Nanobody variants against an ASCH domain-containing protein

The target is an ASCH domain-containing protein from Alteromonadales.

Target sequence: MQPLNNQTEIALLISDFNKETDQAISSLPAWYFCDNEIDANDCAQLVLQKVKTATTSSLYWFEHNNEALPQVGDLNIFTNWQGKPLGIIETTDVTITPYNEITAAYAALEGEGDKSLAYWNKVHWAYYQRELADTPFQCNKTMPLVCERFKLIFTAAHPLQTRATNEK

Starting nanobody: QLQLVESGGGLVQPGGSLRLSCEASGFTFPPDWMGWYRQAPGKQRELVAFISSGGSPIYADSVKGRFTISRDNAKNTVYLQMNSLRPEDTAIYYCAAYYNESMSIYRYWGKGTPVTVSS

All structures and binding effects described here are computed predictions rather than measurements.

Step 1 evaluates Ile105→Ser in CDR3, and the result is predicted to bind more loosely than the running best, here the starting design. Ile105 lies against the target strand Val94, Thr95 and Ile96, while its backbone hydrogen bonds to target Gln71. The serine variant yields no reliable pose, but a small polar side chain probably leaves that largely nonpolar patch poorly covered. Isoleucine stays.

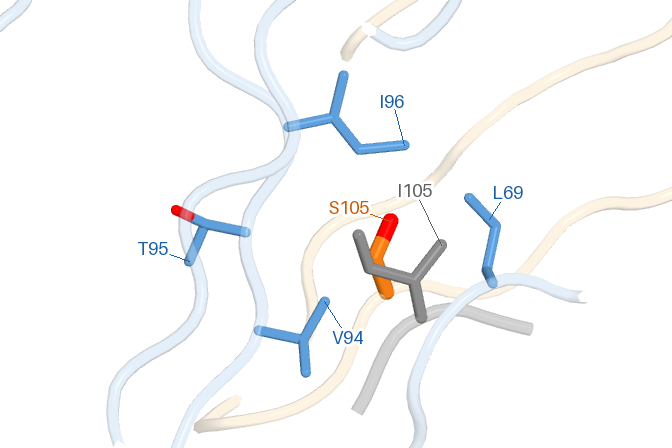
Ile105→Ser, with the old side chain gray, the new one orange, and target Leu69, Val94, Thr95 and Ile96 blue. Each close-up shows one of several predicted models, with close polar atoms joined by dashes; the description keeps to bonds found in a majority of the models.

Step 2, Trp33→Leu/Ile105→Trp, amounts to a predicted setback. Trp33 in CDR1 rests on target Ile96 and Pro98 and hydrogen bonds to the Ile96 backbone. Leucine offers less surface and no side-chain donor, while tryptophan at binder position 105 may be too bulky to sit against the strand. The model cannot place this variant with confidence, and neither mutation can be blamed alone. Both are dropped.

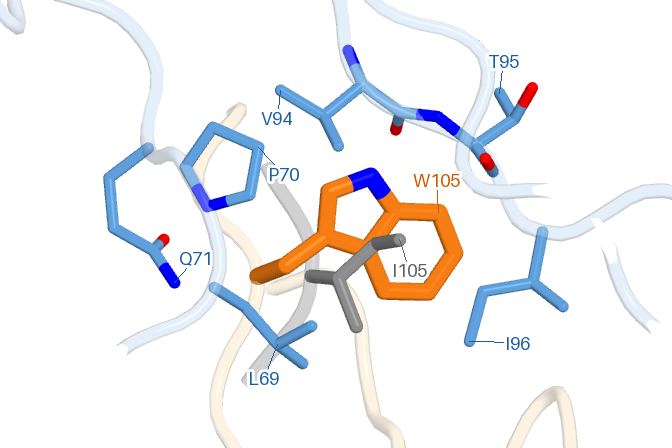
Ile105→Trp laid onto the earlier design's pose, with target Leu69, Pro70, Gln71 and Val94 to Ile96.

Step 3 is Tyr98→Glu in CDR3, and per the model, binding moves downward. The tyrosine touches target Leu69 and Ile96 and hydrogen bonds to Glu63 on a target helix. There is no trustworthy structure of the variant, but glutamate would remove the ring and bring a negative charge near that acidic residue, both plausible costs. Tyrosine is retained.

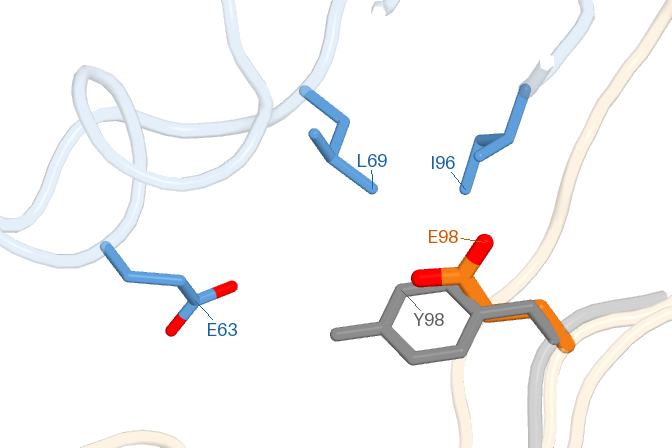
Tyr98→Glu laid onto the earlier design's pose, with target Glu63, Leu69 and Ile96.

When Ser102→Val is applied in step 4, contact with the target should weaken. This CDR3 serine only grazes target Val72, and the variant's placement is uncertain, so the contacts do not explain the loss. A branched side chain might disturb the shape of the loop. The starting design remains the running best.

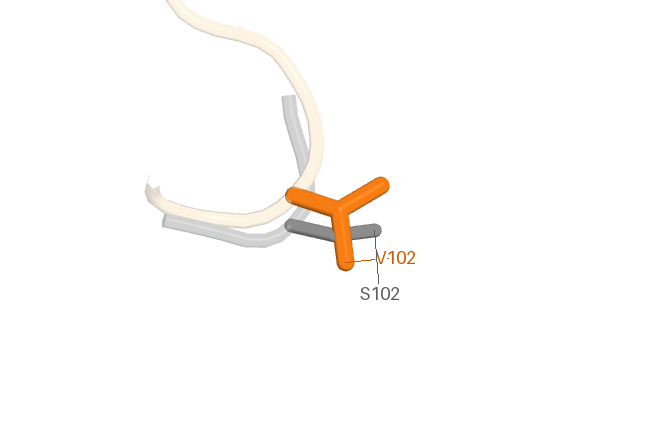
Ser102→Val, with no target residue close enough to be drawn.

Step 5 evaluates Ile105→Leu, and the result is predicted to bind far more tightly than the running best. Leucine covers the same target residues, Val94, Thr95 and Ile96, but its backbone now hydrogen bonds to the backbone of Val94 in place of the bond to Gln71. Moving the side-chain branch one carbon outward may let the loop settle more closely along the strand while staying hydrophobic.

The interface also shifts elsewhere. Binder Trp33 reaches target Met143, binder Ser56 meets target Thr142, and binder Lys64 hydrogen bonds to target Gln138, while binder Ser104 loses its bond to the backbone of target Val72. Even a swap between isomers can thus alter distant contacts in the model. Leu105 is carried forward.

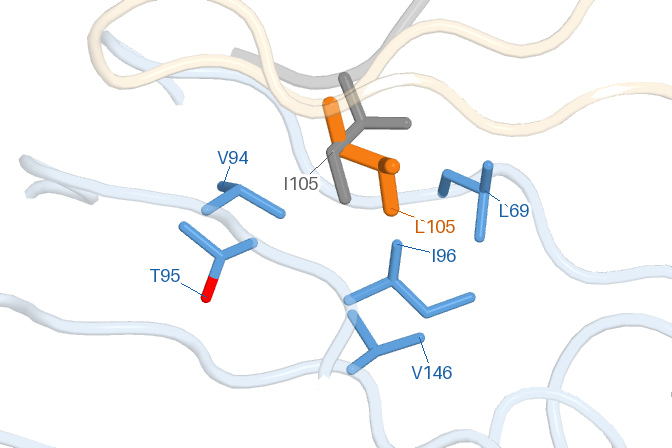
Ile105→Leu beside target Leu69, Val94, Thr95, Ile96 and Val146.

Step 6, Trp33→Phe, comes out as a large predicted improvement. In the running best, the tryptophan lies against target Ile96, Pro98, Met143 and Pro144, and no longer shows its original hydrogen bond. Phenylalanine keeps Ile96 and both prolines, and exchanges Met143 for Thr97. Prolines pack well against aromatic faces, and the smaller ring probably fits this spot more neatly. The gain comes despite loss of the bond between binder Lys64 and target Gln138. Phe33 joins Leu105 in the running best.

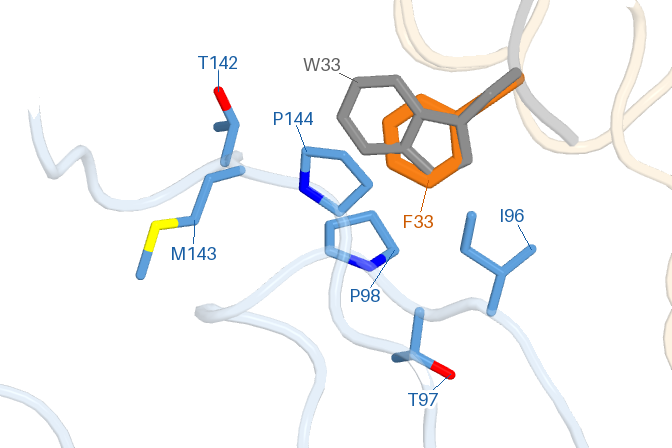
Trp33→Phe among target Ile96 to Pro98 and Thr142 to Pro144.

Step 7 is Asp32→Tyr/Tyr98→Arg, and modelled binding falls sharply. Asp32 in CDR1 hardly reaches target Ile96, whereas binder Tyr98 now sits against target Leu59, Leu69 and Ile96. Putting a charged arginine among those hydrophobic side chains looks like the likelier problem, although the mutations come together and no dependable pose emerges. Neither is kept.

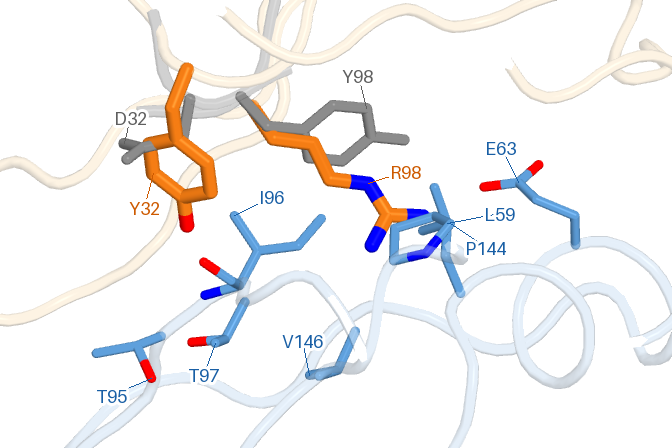
Asp32→Tyr/Tyr98→Arg laid onto the earlier design's pose, with target residues including Leu59, Glu63 and Ile96.

With Asn100→Thr in step 8, the hold on the target is expected to weaken. Asn100 in CDR3 leans on target Thr95 and hydrogen bonds to the backbone of target Ile96. The shorter threonine merely brushes that strand. Binder Leu105 also loses its backbone bond to target Val94 and its contact with Thr95, and binder Arg107 leaves target Leu69.

New contacts appear, from binder Asp32, Pro57 and Tyr98 to target Ile96, Thr142 and Glu63 respectively, but they do not make up the difference. The asparagine amide seems to help hold CDR3 along the strand, and it stays.

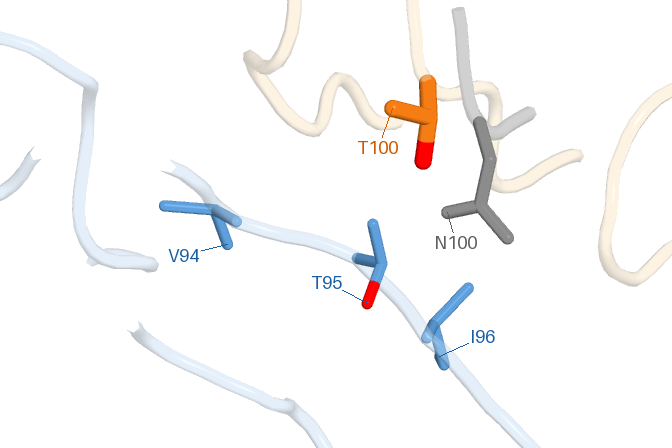
Asn100→Thr beside target Val94, Thr95 and Ile96.

Step 9 tests Asn100→Met, giving a far looser predicted binder than the running best. Methionine has ample reach but lacks the amide that bonds to the backbone of target Ile96. No convincing complex is obtained. Read alongside the threonine result, this suggests that the position needs a polar group at a particular distance from the backbone. The mutation is discarded.

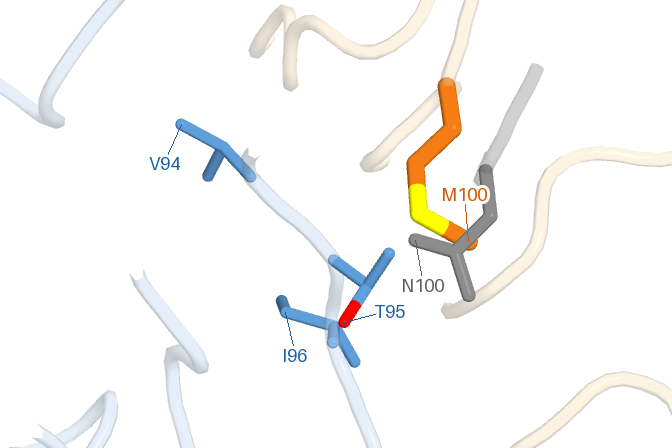
Asn100→Met beside target Val94, Thr95 and Ile96.

Step 10, Asp32→Glu/Met103→Trp, adds up to a neutral change in the prediction. Met103 in CDR3 lies on target Asp93 and pairs backbone to backbone with target Val94. Tryptophan preserves both interactions and also reaches target Val72. Glu32 gains packing against target Ile96 and Pro98, but comes near the like charge of the binder's own Glu101. The effects may cancel or may each be small, and the running best is unchanged.

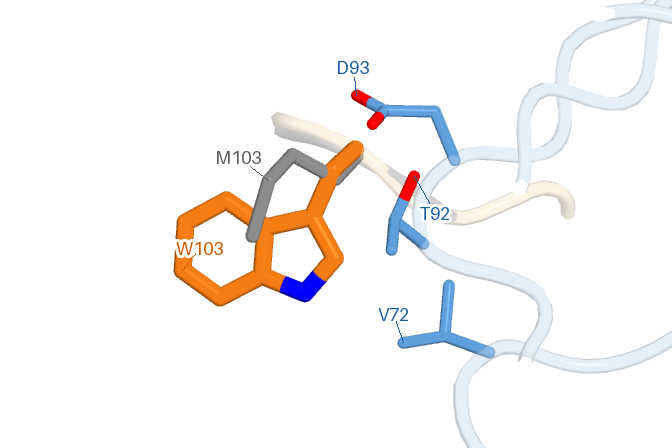
Met103→Trp with target Val72, Thr92 and Asp93.

Step 11 is Phe33→Gln/Tyr59→Ile, and computed binding drops a long way. Glutamine replaces the ring that covers target Ile96, Thr97, Pro98 and Pro144 with a flexible polar group. Tyr59 in CDR2 only skims target Phe137, though it could support the nanobody's own fold. Losing Phe33 is the more obvious suspect, but the variant has no reliable pose and the effects are not separated. Both mutations are dropped.

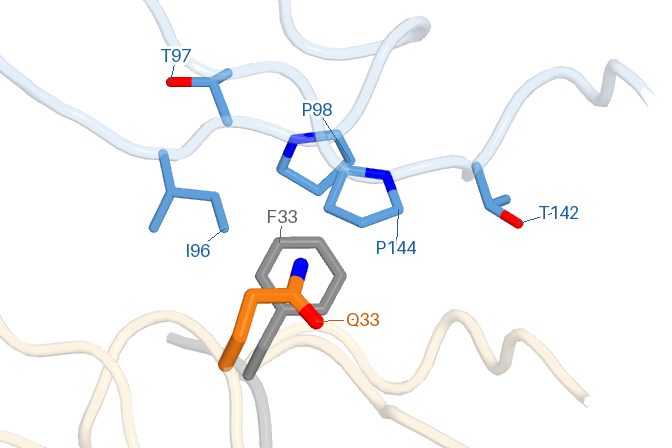
Phe33→Gln with target Ile96, Thr97, Pro98, Thr142 and Pro144.

When Asn100→His/Leu105→Glu is applied in step 12, contact with the target should weaken greatly. Both original residues hydrogen bond to the backbone of the target strand running from Val94 to Ile96. Histidine changes the geometry of the polar group, and glutamate puts a charge where leucine supplies nonpolar packing. Either could loosen the loop, though the model settles on no clear arrangement. Neither is carried forward.

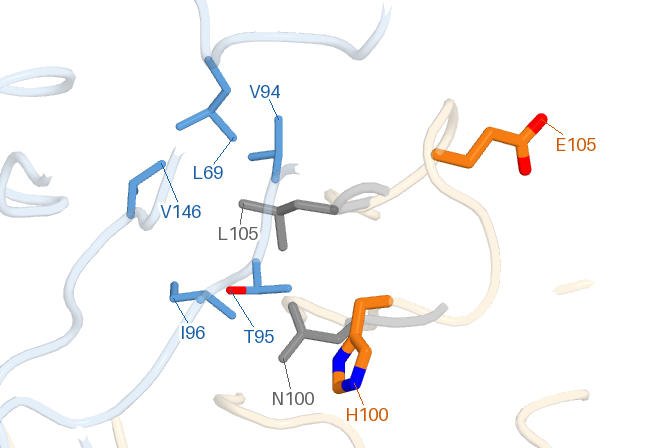
Asn100→His/Leu105→Glu laid onto the earlier design's pose, with target Leu69, Val94 to Ile96 and Val146.

In step 13 it is Leu105→His that is evaluated, and the predicted binding is far looser than that of the running best. The new contacts cannot be read with confidence, but a flat, polar ring is presumably a poor substitute for leucine against target Val94, Thr95 and Ile96. Since serine and even isoleucine also rank below leucine, both shape and hydrophobicity appear to matter here. Leucine stays.

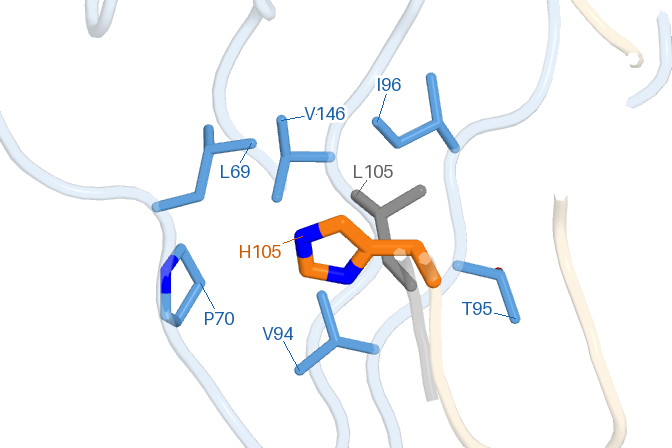
Leu105→His with target Leu69, Pro70, Val94 to Ile96 and Val146.

Step 14, Asn100→Thr/Met103→Gly, is in sum a large predicted setback, with no dependable pose. Threonine alone costs less in step 8 against the same running best, so glycine appears to add to the damage. It removes the side chain that rests on target Asp93, and its flexibility may undermine the backbone pairing with target Val94. That would fit the tolerance of tryptophan in step 10. Both mutations are set aside.

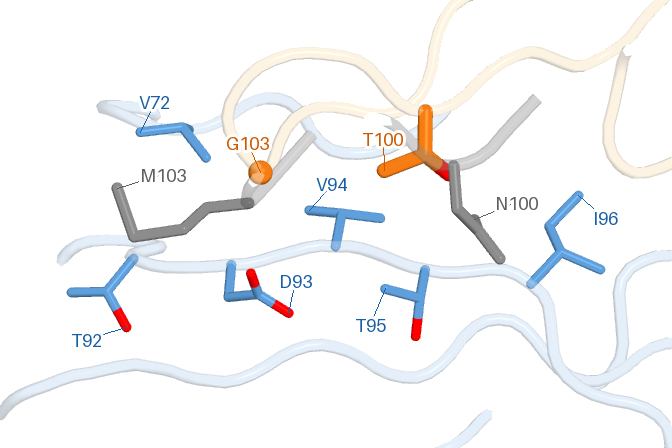
Asn100→Thr/Met103→Gly with target Val72 and Thr92 to Ile96.

Step 15 is Asp32→Glu/Ile58→Asn, and per the model, binding moves upward. Ile58 in CDR2 sits against target Tyr60 and Pro144, whereas asparagine hydrogen bonds to Tyr60 on the target helix and Asn140 in a target loop. A compact amide seems well matched to these polar groups, which isoleucine cannot bond with. Binder residue 32 makes only glancing contact with target Ile96 before and after. The contacts point to Asn58, although this step alone cannot assign the credit. Both mutations enter the running best.

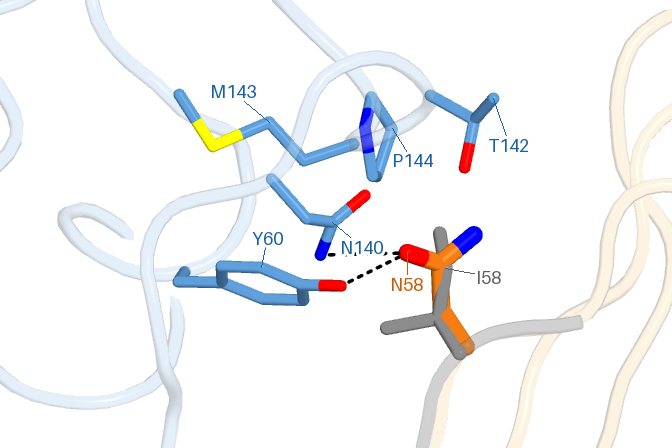
Ile58→Asn with target Tyr60, Asn140 and Thr142 to Pro144.

With Asn58→Tyr in step 16, binding is expected to weaken. Tyrosine spreads over target Tyr60, Phe137, Asn140 and Pro144 and bonds to the backbone of target Gln138, but gives up the hydrogen bonds to Tyr60 and Asn140. The broader contact apparently does not repay the loss of those bonds or the effort of accommodating a ring. Asn58 is retained.

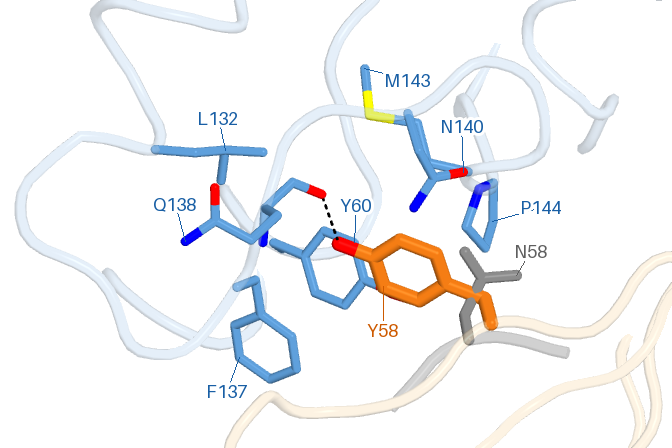
Asn58→Tyr with target residues including Tyr60, Phe137, Gln138, Asn140 and Pro144.

Step 17 evaluates Phe33→Leu/Asn58→His, and the result is predicted to bind far more loosely than the running best. Leu33 still touches target Ile96 and Pro144 but loses Thr97 and Pro98. His58 keeps the hydrogen bonds to target Tyr60 and Asn140, bonds to the backbone of target Thr142, and packs against Tyr60, Thr142 and Pro144. The visible loss is therefore at binder position 33, although a cost from the bulkier histidine cannot be excluded. Neither mutation is kept.

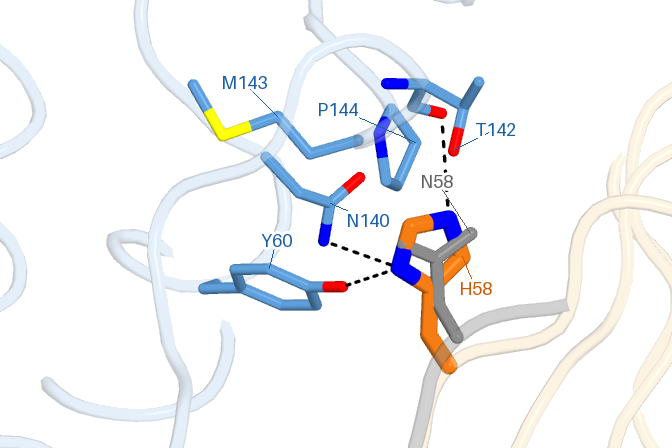
Asn58→His with target Tyr60, Asn140 and Thr142 to Pro144.

Step 18, Glu32→Asp, works out as a neutral change in the model. Either acidic side chain sits at the fringe of the interface, scarcely touching target Ile96. Because this reverses one mutation from step 15 at no clear cost, it supports Asn58 as the source of that gain. The running best keeps Glu32.

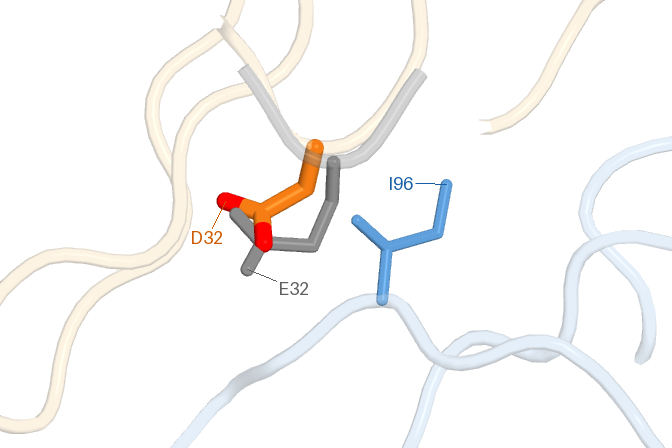
Glu32→Asp beside target Ile96.

The best design overall is the one from step 15, which carries Asp32→Glu/Trp33→Phe/Ile58→Asn/Ile105→Leu and is predicted to bind far better than the start.

Final sequence: QLQLVESGGGLVQPGGSLRLSCEASGFTFPPEFMGWYRQAPGKQRELVAFISSGGSPNYADSVKGRFTISRDNAKNTVYLQMNSLRPEDTAIYYCAAYYNESMSLYRYWGKGTPVTVSS

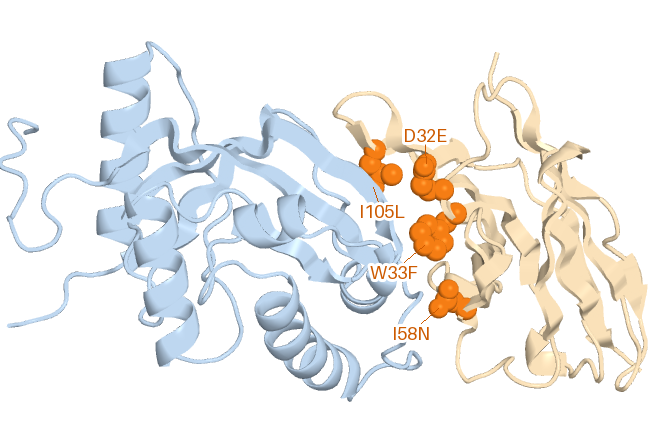
The whole final complex, with the target pale blue, the binder pale orange and the side chains that differ from the start as orange spheres.

The predictions favor a binder whose CDR3 lies along the target strand from Asp93 to Ile96. That calls for leucine at binder position 105, asparagine at 100 to bond to the strand's backbone, and a substantial side chain such as methionine or tryptophan at 103. Beside them, the model prefers phenylalanine at 33 against target Pro98 and Pro144, tyrosine at 98 against target Leu59, Leu69 and Ile96, and a compact amide at 58 to bridge target Tyr60 and Asn140. Binder position 32 accepts either acidic residue.

Other modelled contacts are untested by mutation. Binder Tyr37 and Arg107 engage target Glu63 through a hydrogen bond and a salt bridge, respectively. Binder Leu47, Phe50 and Ala60 together cover target Leu59, Tyr60 and Phe137, while binder Ser56 and Asp61 meet target Thr142 and Pro136.

The predictions argue against polar side chains at binder position 105, charge at 98, replacing Asn100, valine at 102, glycine at 103 and tyrosine at 58. Nonaromatic residues at 33 also fare poorly, though they appear only alongside other mutations. On this surface, the model favors closely fitting side chains and well-placed hydrogen bonds over added bulk.